The binder in this story, a nanobody, covers a patch of strands and neighbouring loops on a Peptidase C51 domain-containing protein from Hyphomicrobiales. That surface mixes hydrophobic side chains with polar and charged ones. Nothing here is measured: every structure and every effect on binding is computed.

Target sequence: MDQLAALNTPTSSTPSSNRIVGGRPAGCPSAFCGCGAALRVFGRIVPELNLAANWLRFPRTSPAPGMVAARRGHVFVLEQHVGGDVWMAYDANSGGHTTRIHARSLRGYTVVNPRGAEI

Starting nanobody: QVQLQESGGGLVQAGGSLRLSCAASGYSVSDYDHAWYRQAPGKEREFVAAIFTDGDTSYADSVKGRFTISRDNAKNTVYLQMNSLKPEDTAVYYCAAFDDGGGSLVFYWGQGTQVTVSS

A model of the two together, with the target as the first chain:
Amino acid sequence: MDQLAALNTPTSSTPSSNRIVGGRPAGCPSAFCGCGAALRVFGRIVPELNLAANWLRFPRTSPAPGMVAARRGHVFVLEQHVGGDVWMAYDANSGGHTTRIHARSLRGYTVVNPRGAEI
Amino acid sequence: QVQLQESGGGLVQAGGSLRLSCAASGYSVSDYDHAWYRQAPGKEREFVAAIFTDGDTSYADSVKGRFTISRDNAKNTVYLQMNSLKPEDTAVYYCAAFDDGGGSLVFYWGQGTQVTVSS
């Protein structure tokens, strides 16, 4: 709980287009992008999805809210479309061991539907 | 107060160049993501380019290789360099700053600047 107060609240003197919403979730490994995405999408840790590359086993889909952008080494959850290939993303382990809501390009990522098939 | 003022539009021959400026006040441009959008008569506003707080960029396919978004933190200004202009680029161009306003995407818009490309 208290890690939210330390990590995800920007200072009042610095407006920002990205919002820290947390650090590493309890039970996630130090490389927690996959683990954090699974918590966002499924509400629970899914140990095989701690590895970002395993997200690529889900069916490919067009970008939409709730879908996941994945590549070897990183994943993030699509929240809201900004324009073109730019989305506001729930982005676990996005630098400084933080989870952020911030804009990301889909460049270099495959978008997958984590609820669209049995893996 | 976040305010944005575009300038640099005008009439130009096809194949020409223009540089649009977006002067920001009430905030530092380094703290927000920015985008350019455009709207031609009878069409919906469309994404053109974005620059993120970390300096990464993204472009609509229709402008890649011809347009460059940039920012100058000392002048608190975002730019759109437009080269190899085509009649299809004729539109009102809008600068936007955007942020996750605590759960949803919030845009702050300028008033727009007209670009007209004659054949």

Residues are numbered sequentially along each chain, not by an antibody scheme. Each step makes replacements in the working design, the best variant so far, and is judged against it.

## Step 1: D100Y

Problem: D100, in the binder's CDR3 loop, forms a salt bridge with target R19 and touches target I101. Does D100Y reduce affinity?

Solution: No, predicted affinity increases, and D100Y enters the working design. The tyrosine rests on target M88 and I101, suggesting that covering this hydrophobic patch outweighs the salt bridge. Binder V2 and Y108 also reach target P10, while binder Y32 leaves target P15.

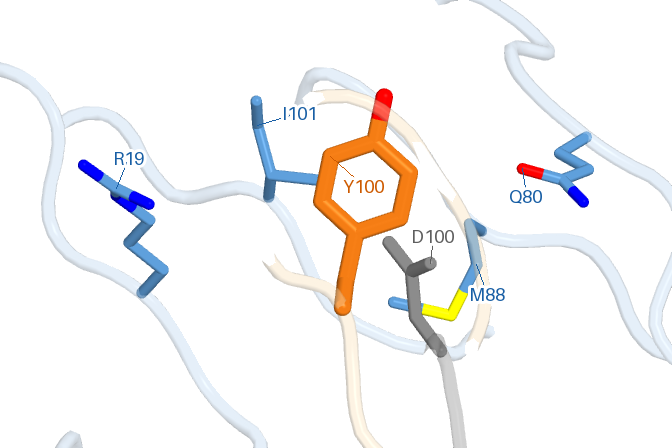
D100Y, with the old side chain gray, the new one orange, and target R19, Q80, M88 and I101 blue. In every panel, a dashed line is a polar contact in that particular model; some don't hold up in repeat predictions, and the text doesn't count them.

## Step 2: T53N/L105W

Problem: CDR2's T53 grazes target S17 and N18. CDR3's L105 lies against target Q80, V82 and M88, its backbone hydrogen-bonded to that glutamine. What is the effect of T53N/L105W on binding?

Solution: Strongly negative, by prediction. The binder shifts, N53 brushes target R19, and W105 lacks the target V82 contact and the hydrogen bond. Tryptophan may be too bulky, though either replacement could be responsible.

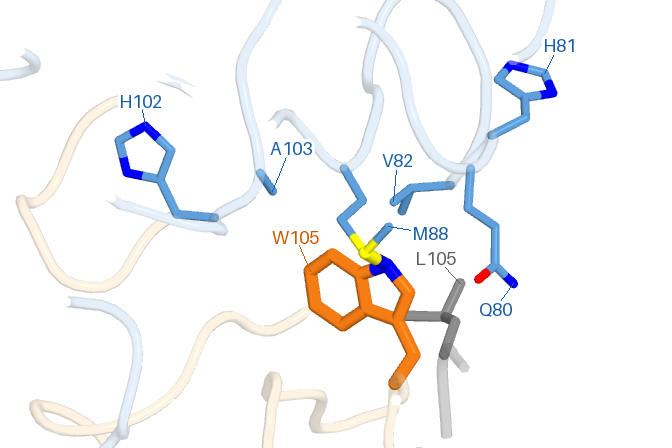
L105W beside target Q80, V82 and M88.

## Step 3: Y108S

Problem: CDR3's Y108 lies along target L7 through P10 and hydrogen-bonds to the backbone of target T11. Does Y108S help or harm?

Solution: It harms predicted binding badly. No reliable binding arrangement emerges, plausibly because serine can match neither the ring's surface nor its reach.

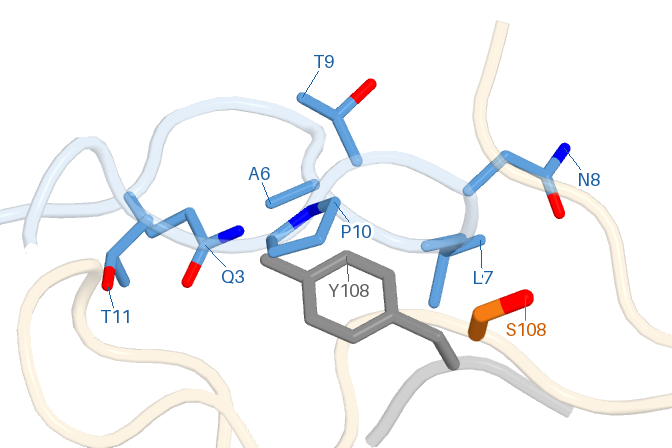
Y108S laid onto the earlier design's pose, near target L7 through T11.

## Step 4: T53A/F98Y

Problem: Binder T53 skims target S17 and N18, while CDR3's F98 nestles against target V82, M88 and A103. Does T53A/F98Y enhance binding?

Solution: No, modelled binding falls sharply. A53 makes no lasting contact, and Y98 keeps only target V82. A hydroxyl may suit this hydrophobic spot poorly, but its effect is not isolated.

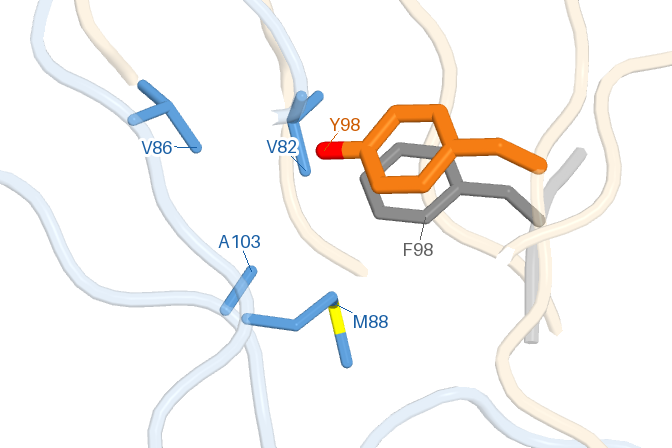
F98Y among target V82, V86, M88 and A103.

## Step 5: S58Y

Problem: CDR2's S58 hydrogen-bonds to target D85. How would S58Y change engagement?

Solution: It greatly weakens predicted engagement. The binder cannot be placed with confidence, perhaps because a large ring does not fit where serine makes its short polar link.

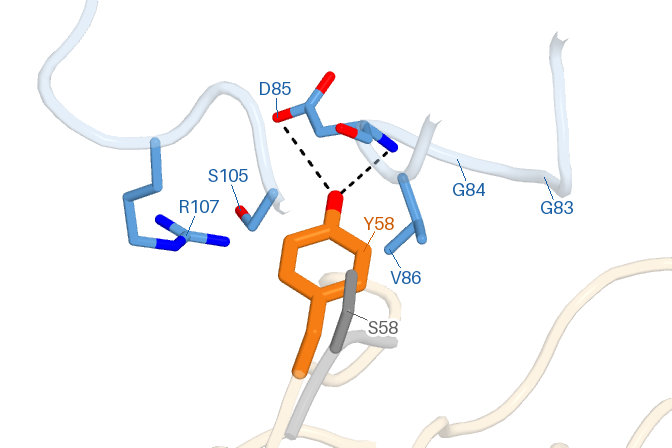
S58Y near target D85, V86 and R107.

## Step 6: F107L

Problem: CDR3's F107 lightly touches target L7 and V82. Suppose F107L is introduced: what happens to binding?

Solution: It is expected to weaken considerably. The leucine grazes target N8. Binder V2 loses target P10, while binder Y32 and Y100 gain target P15 and A103, respectively. These modest changes do not explain so large a drop.

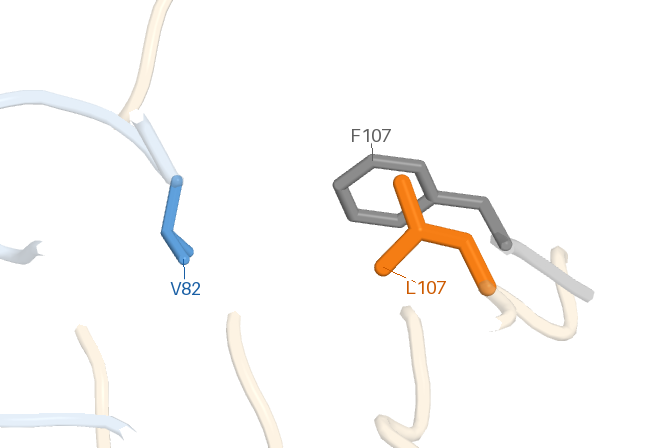
F107L next to target V82.

## Step 7: D33M

Problem: CDR1's D33 makes glancing contact with target S17 and A103. Does D33M reduce affinity?

Solution: Yes, computed affinity drops steeply. Yet M33 touches target V82, V86 and A103, and its backbone hydrogen-bonds to target S17. Binder F98 loses target A103, so methionine may be crowding a useful neighbour. Added contacts need not mean a better fit.

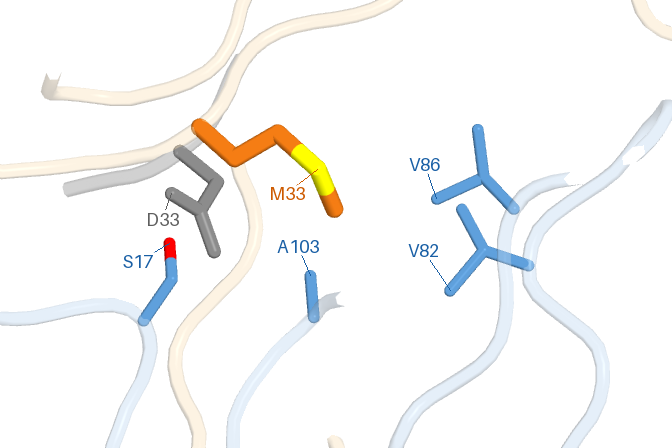
D33M with target S17, V82, V86 and A103.

## Step 8: D56K

Problem: CDR2's D56 forms a salt bridge with target R107. What is the predicted effect of D56K?

Solution: Negative. Lysine finds no stable partner, and the likely cost is trading an attractive charge pair for two positive charges.

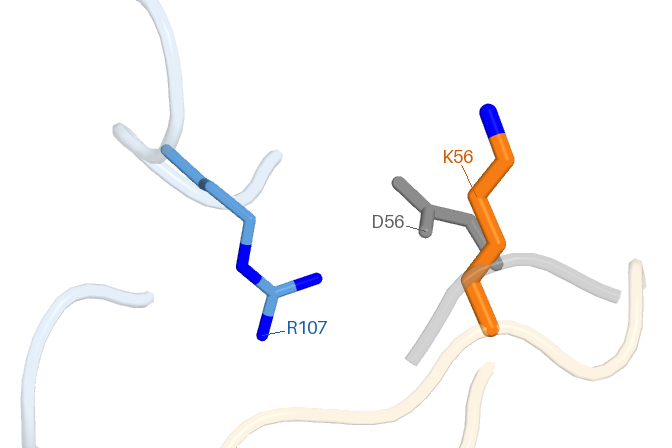
D56K beside target R107.

## Step 9: L105I/F107M

Problem: Binder L105 contacts target Q80, V82 and M88, and binder F107 brushes target L7 and V82. Does L105I/F107M help or harm?

Solution: It does severe harm in the prediction, leaving the binder's placement uncertain. Both replacements remain hydrophobic, so shape probably matters at one or both positions.

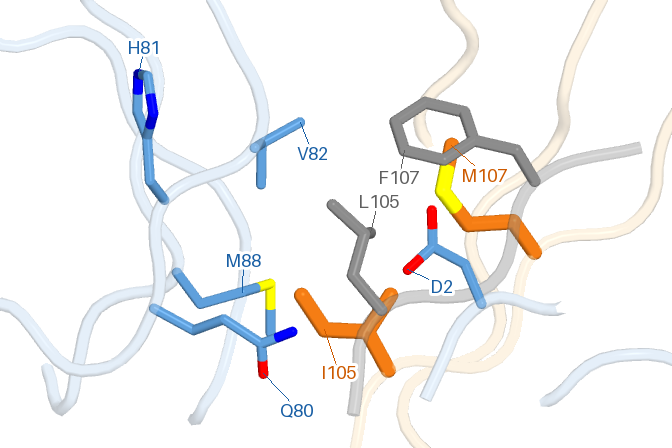
L105I/F107M near target Q80, V82 and M88.

## Step 10: D56I

Problem: Binder D56 still pairs with target R107. Does D56I enhance binding?

Solution: No, predicted binding is much reduced, and no dependable pose appears. Like lysine, isoleucine cannot pair with arginine, which points to the value of the acid. The contacts do not show why it fares worse than lysine.

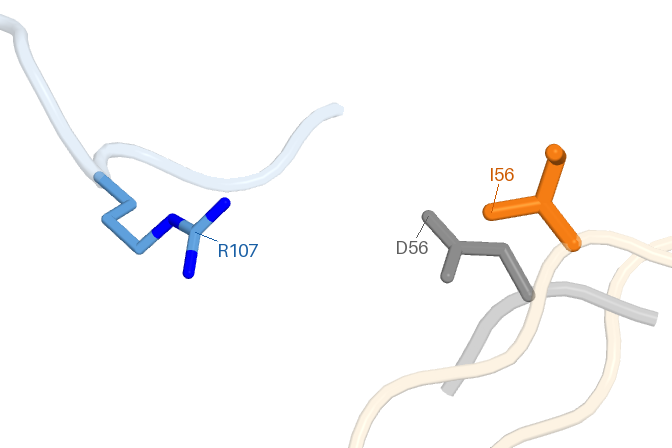
D56I beside target R107.

## Step 11: G101A

Problem: CDR3's G101 only just reaches target T11 and R19. How would G101A change engagement?

Solution: It strengthens modelled engagement and joins the working design. Alanine has no consistent target contact, but binder F107 now settles against target V82. Being less flexible than glycine, alanine may steady the loop.

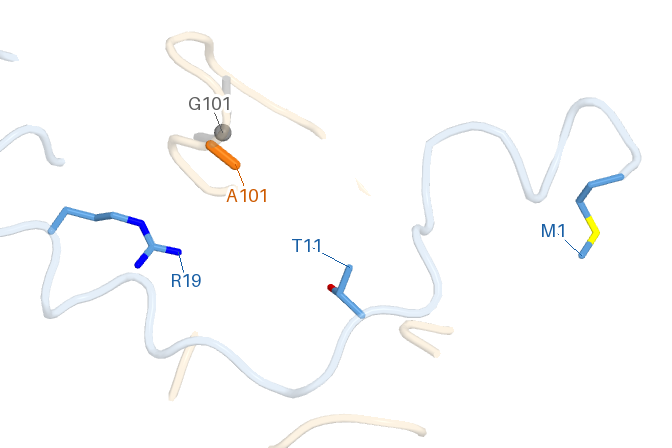
G101A with target M1, T11 and R19.

## Step 12: Y32I

Problem: CDR1's Y32 has no persistent target contact in the working design. If Y32I is introduced, what happens to binding?

Solution: Little change is predicted, so tyrosine stays. The pose moves, and binder I32, V2, Y27 and Y108 all meet target P15, apparently an alternative fit with no net advantage.

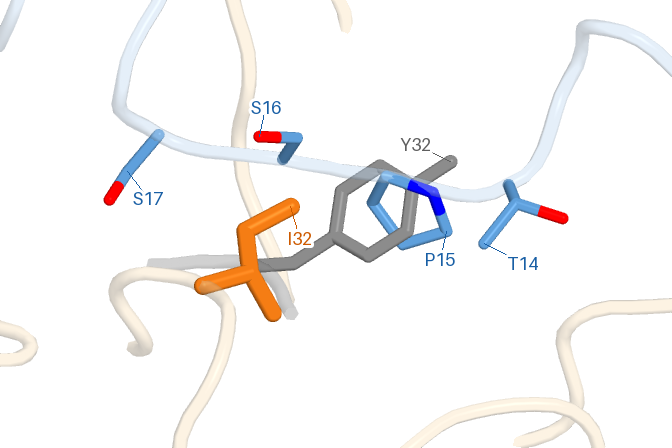
Y32I along target T14, P15, S16 and S17.

## Step 13: S28T/Y100D

Problem: CDR1's S28 has no regular target partner. Binder Y100 covers target M88 and I101, and its backbone hydrogen-bonds to target R19. Does S28T/Y100D reduce affinity?

Solution: Yes, predicted affinity decreases. T28 stays unengaged. D100 regains the salt bridge to target R19 but gives up target M88, and binder S104 loses a hydrogen bond to target Q80. Step 1 makes the aspartate the likelier cause.

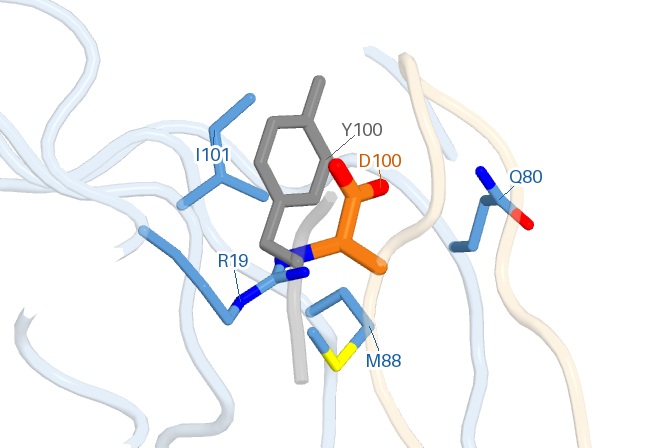
Y100D amid target R19, Q80, M88 and I101.

## Step 14: Y100D

Problem: Binder Y100 starts from the same contacts with target R19, M88 and I101. What is the effect of Y100D alone?

Solution: Negative, as computed. The pose shifts and the salt bridge returns, but the target M88 contact and binder S104's hydrogen bond disappear again. Aspartate alone is enough to cause a loss, supporting the case for hydrophobic coverage here.

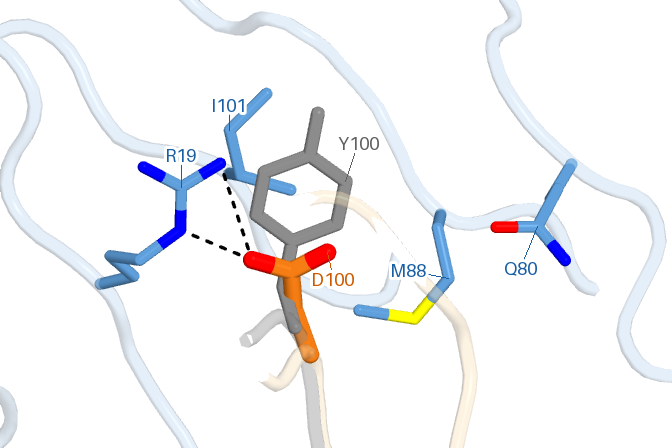
Y100D with target R19, Q80, M88 and I101.

## Step 15: F52L/D99L

Problem: CDR2's F52 rests on target V86 and A103. CDR3's D99 touches target S16 and forms a salt bridge with target R19. Does F52L/D99L help or harm?

Solution: It helps predicted binding, and both replacements carry forward. In a shifted pose, L52 meets target A103 and R104, and L99 lies against target S16 and S17. Binder D31 gains a backbone-to-backbone hydrogen bond with target S17. A closer fit to that loop may repay the lost salt bridge, though neither leucine can take individual credit.

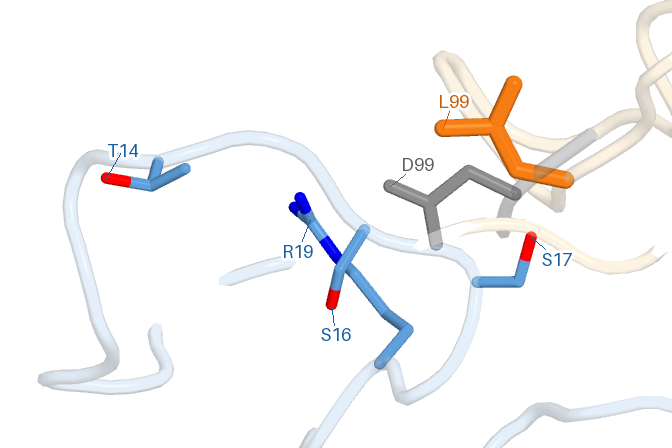
D99L near target T14, S16, S17 and R19.

## Step 16: G103E/S104Y

Problem: CDR3's G103 and S104 both sit at the fringe of target Q80. Does G103E/S104Y enhance binding?

Solution: No, modelled binding is reduced. The binder moves, yet both larger side chains still only skim target Q80. The contacts offer no clear explanation.

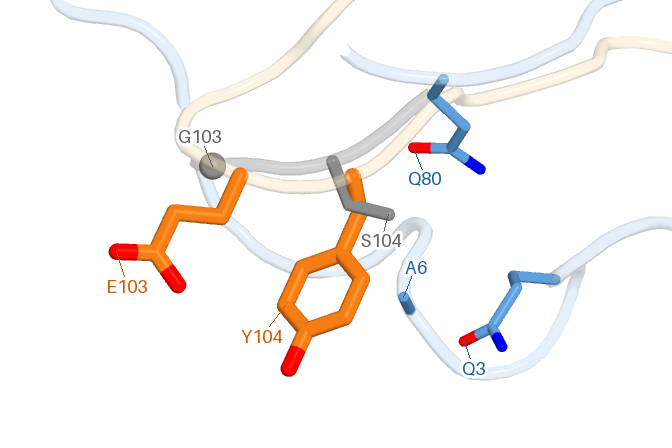
G103E/S104Y near target Q3, A6 and Q80, with the old binder laid onto the new pose.

## Step 17: L52Y/Y100W

Problem: Binder L52 touches target A103 and R104, while binder Y100 covers target M88 and I101. How would L52Y/Y100W change engagement?

Solution: Predicted engagement becomes far weaker. W100 adds target E79, and Y52 keeps only target A103. As the pose shifts, binder D56, T57 and S58 lose their polar links to target R107 and D85. Extra bulk at either position may pry CDR2 away.

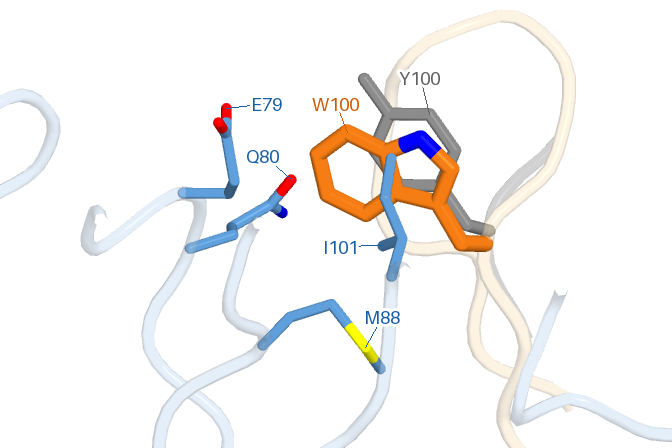
Y100W near target E79, Q80, M88 and I101, with the old binder laid onto the new pose.

## What this target wants

The best design overall comes from step 15. It carries F52L/D99L/D100Y/G101A and is predicted to bind far better than the start, with a confidently modelled interface.

Final sequence: QVQLQESGGGLVQAGGSLRLSCAASGYSVSDYDHAWYRQAPGKEREFVAAILTDGDTSYADSVKGRFTISRDNAKNTVYLQMNSLKPEDTAVYYCAAFLYAGGSLVFYWGQGTQVTVSS

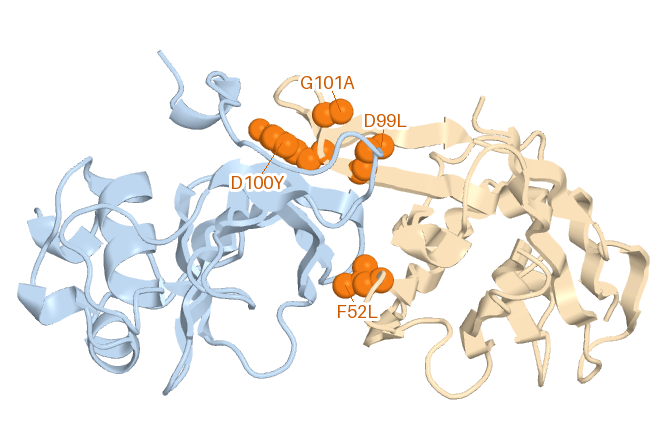
The whole final complex, with the target pale blue, the binder pale orange, and side chains that differ from the start as orange spheres.

The predictions favor a closely fitted hydrophobic centre. Binder F98, Y100 and L105 together cover target V82, M88, I101 and A103, and tyrosine beats aspartate at binder position 100 even at the price of a salt bridge. Nearby in the binder, they favor alanine at 101 and leucines at 52 and 99, the leucines supported only as a pair. Framework residues contribute too: Y37 hydrogen-bonds to the backbone of target V82, and F47 lies over target G83 and G84.

Around that centre, the predictions favor short polar side chains: binder D56 paired with target R107, binder S58 bonded to target D85, and binder D33 beside target S17. They also favor keeping the binder's aromatic F107 and Y108, although neither is among the main final contacts.

The binder changes to avoid are removing the acid at 56, putting a large ring at 58 or methionine at 33, and swapping the rings at 107 or 108 for smaller side chains. Replacing F98 or L105, or enlarging Y100, also calls for caution, though those predicted losses all come from paired replacements.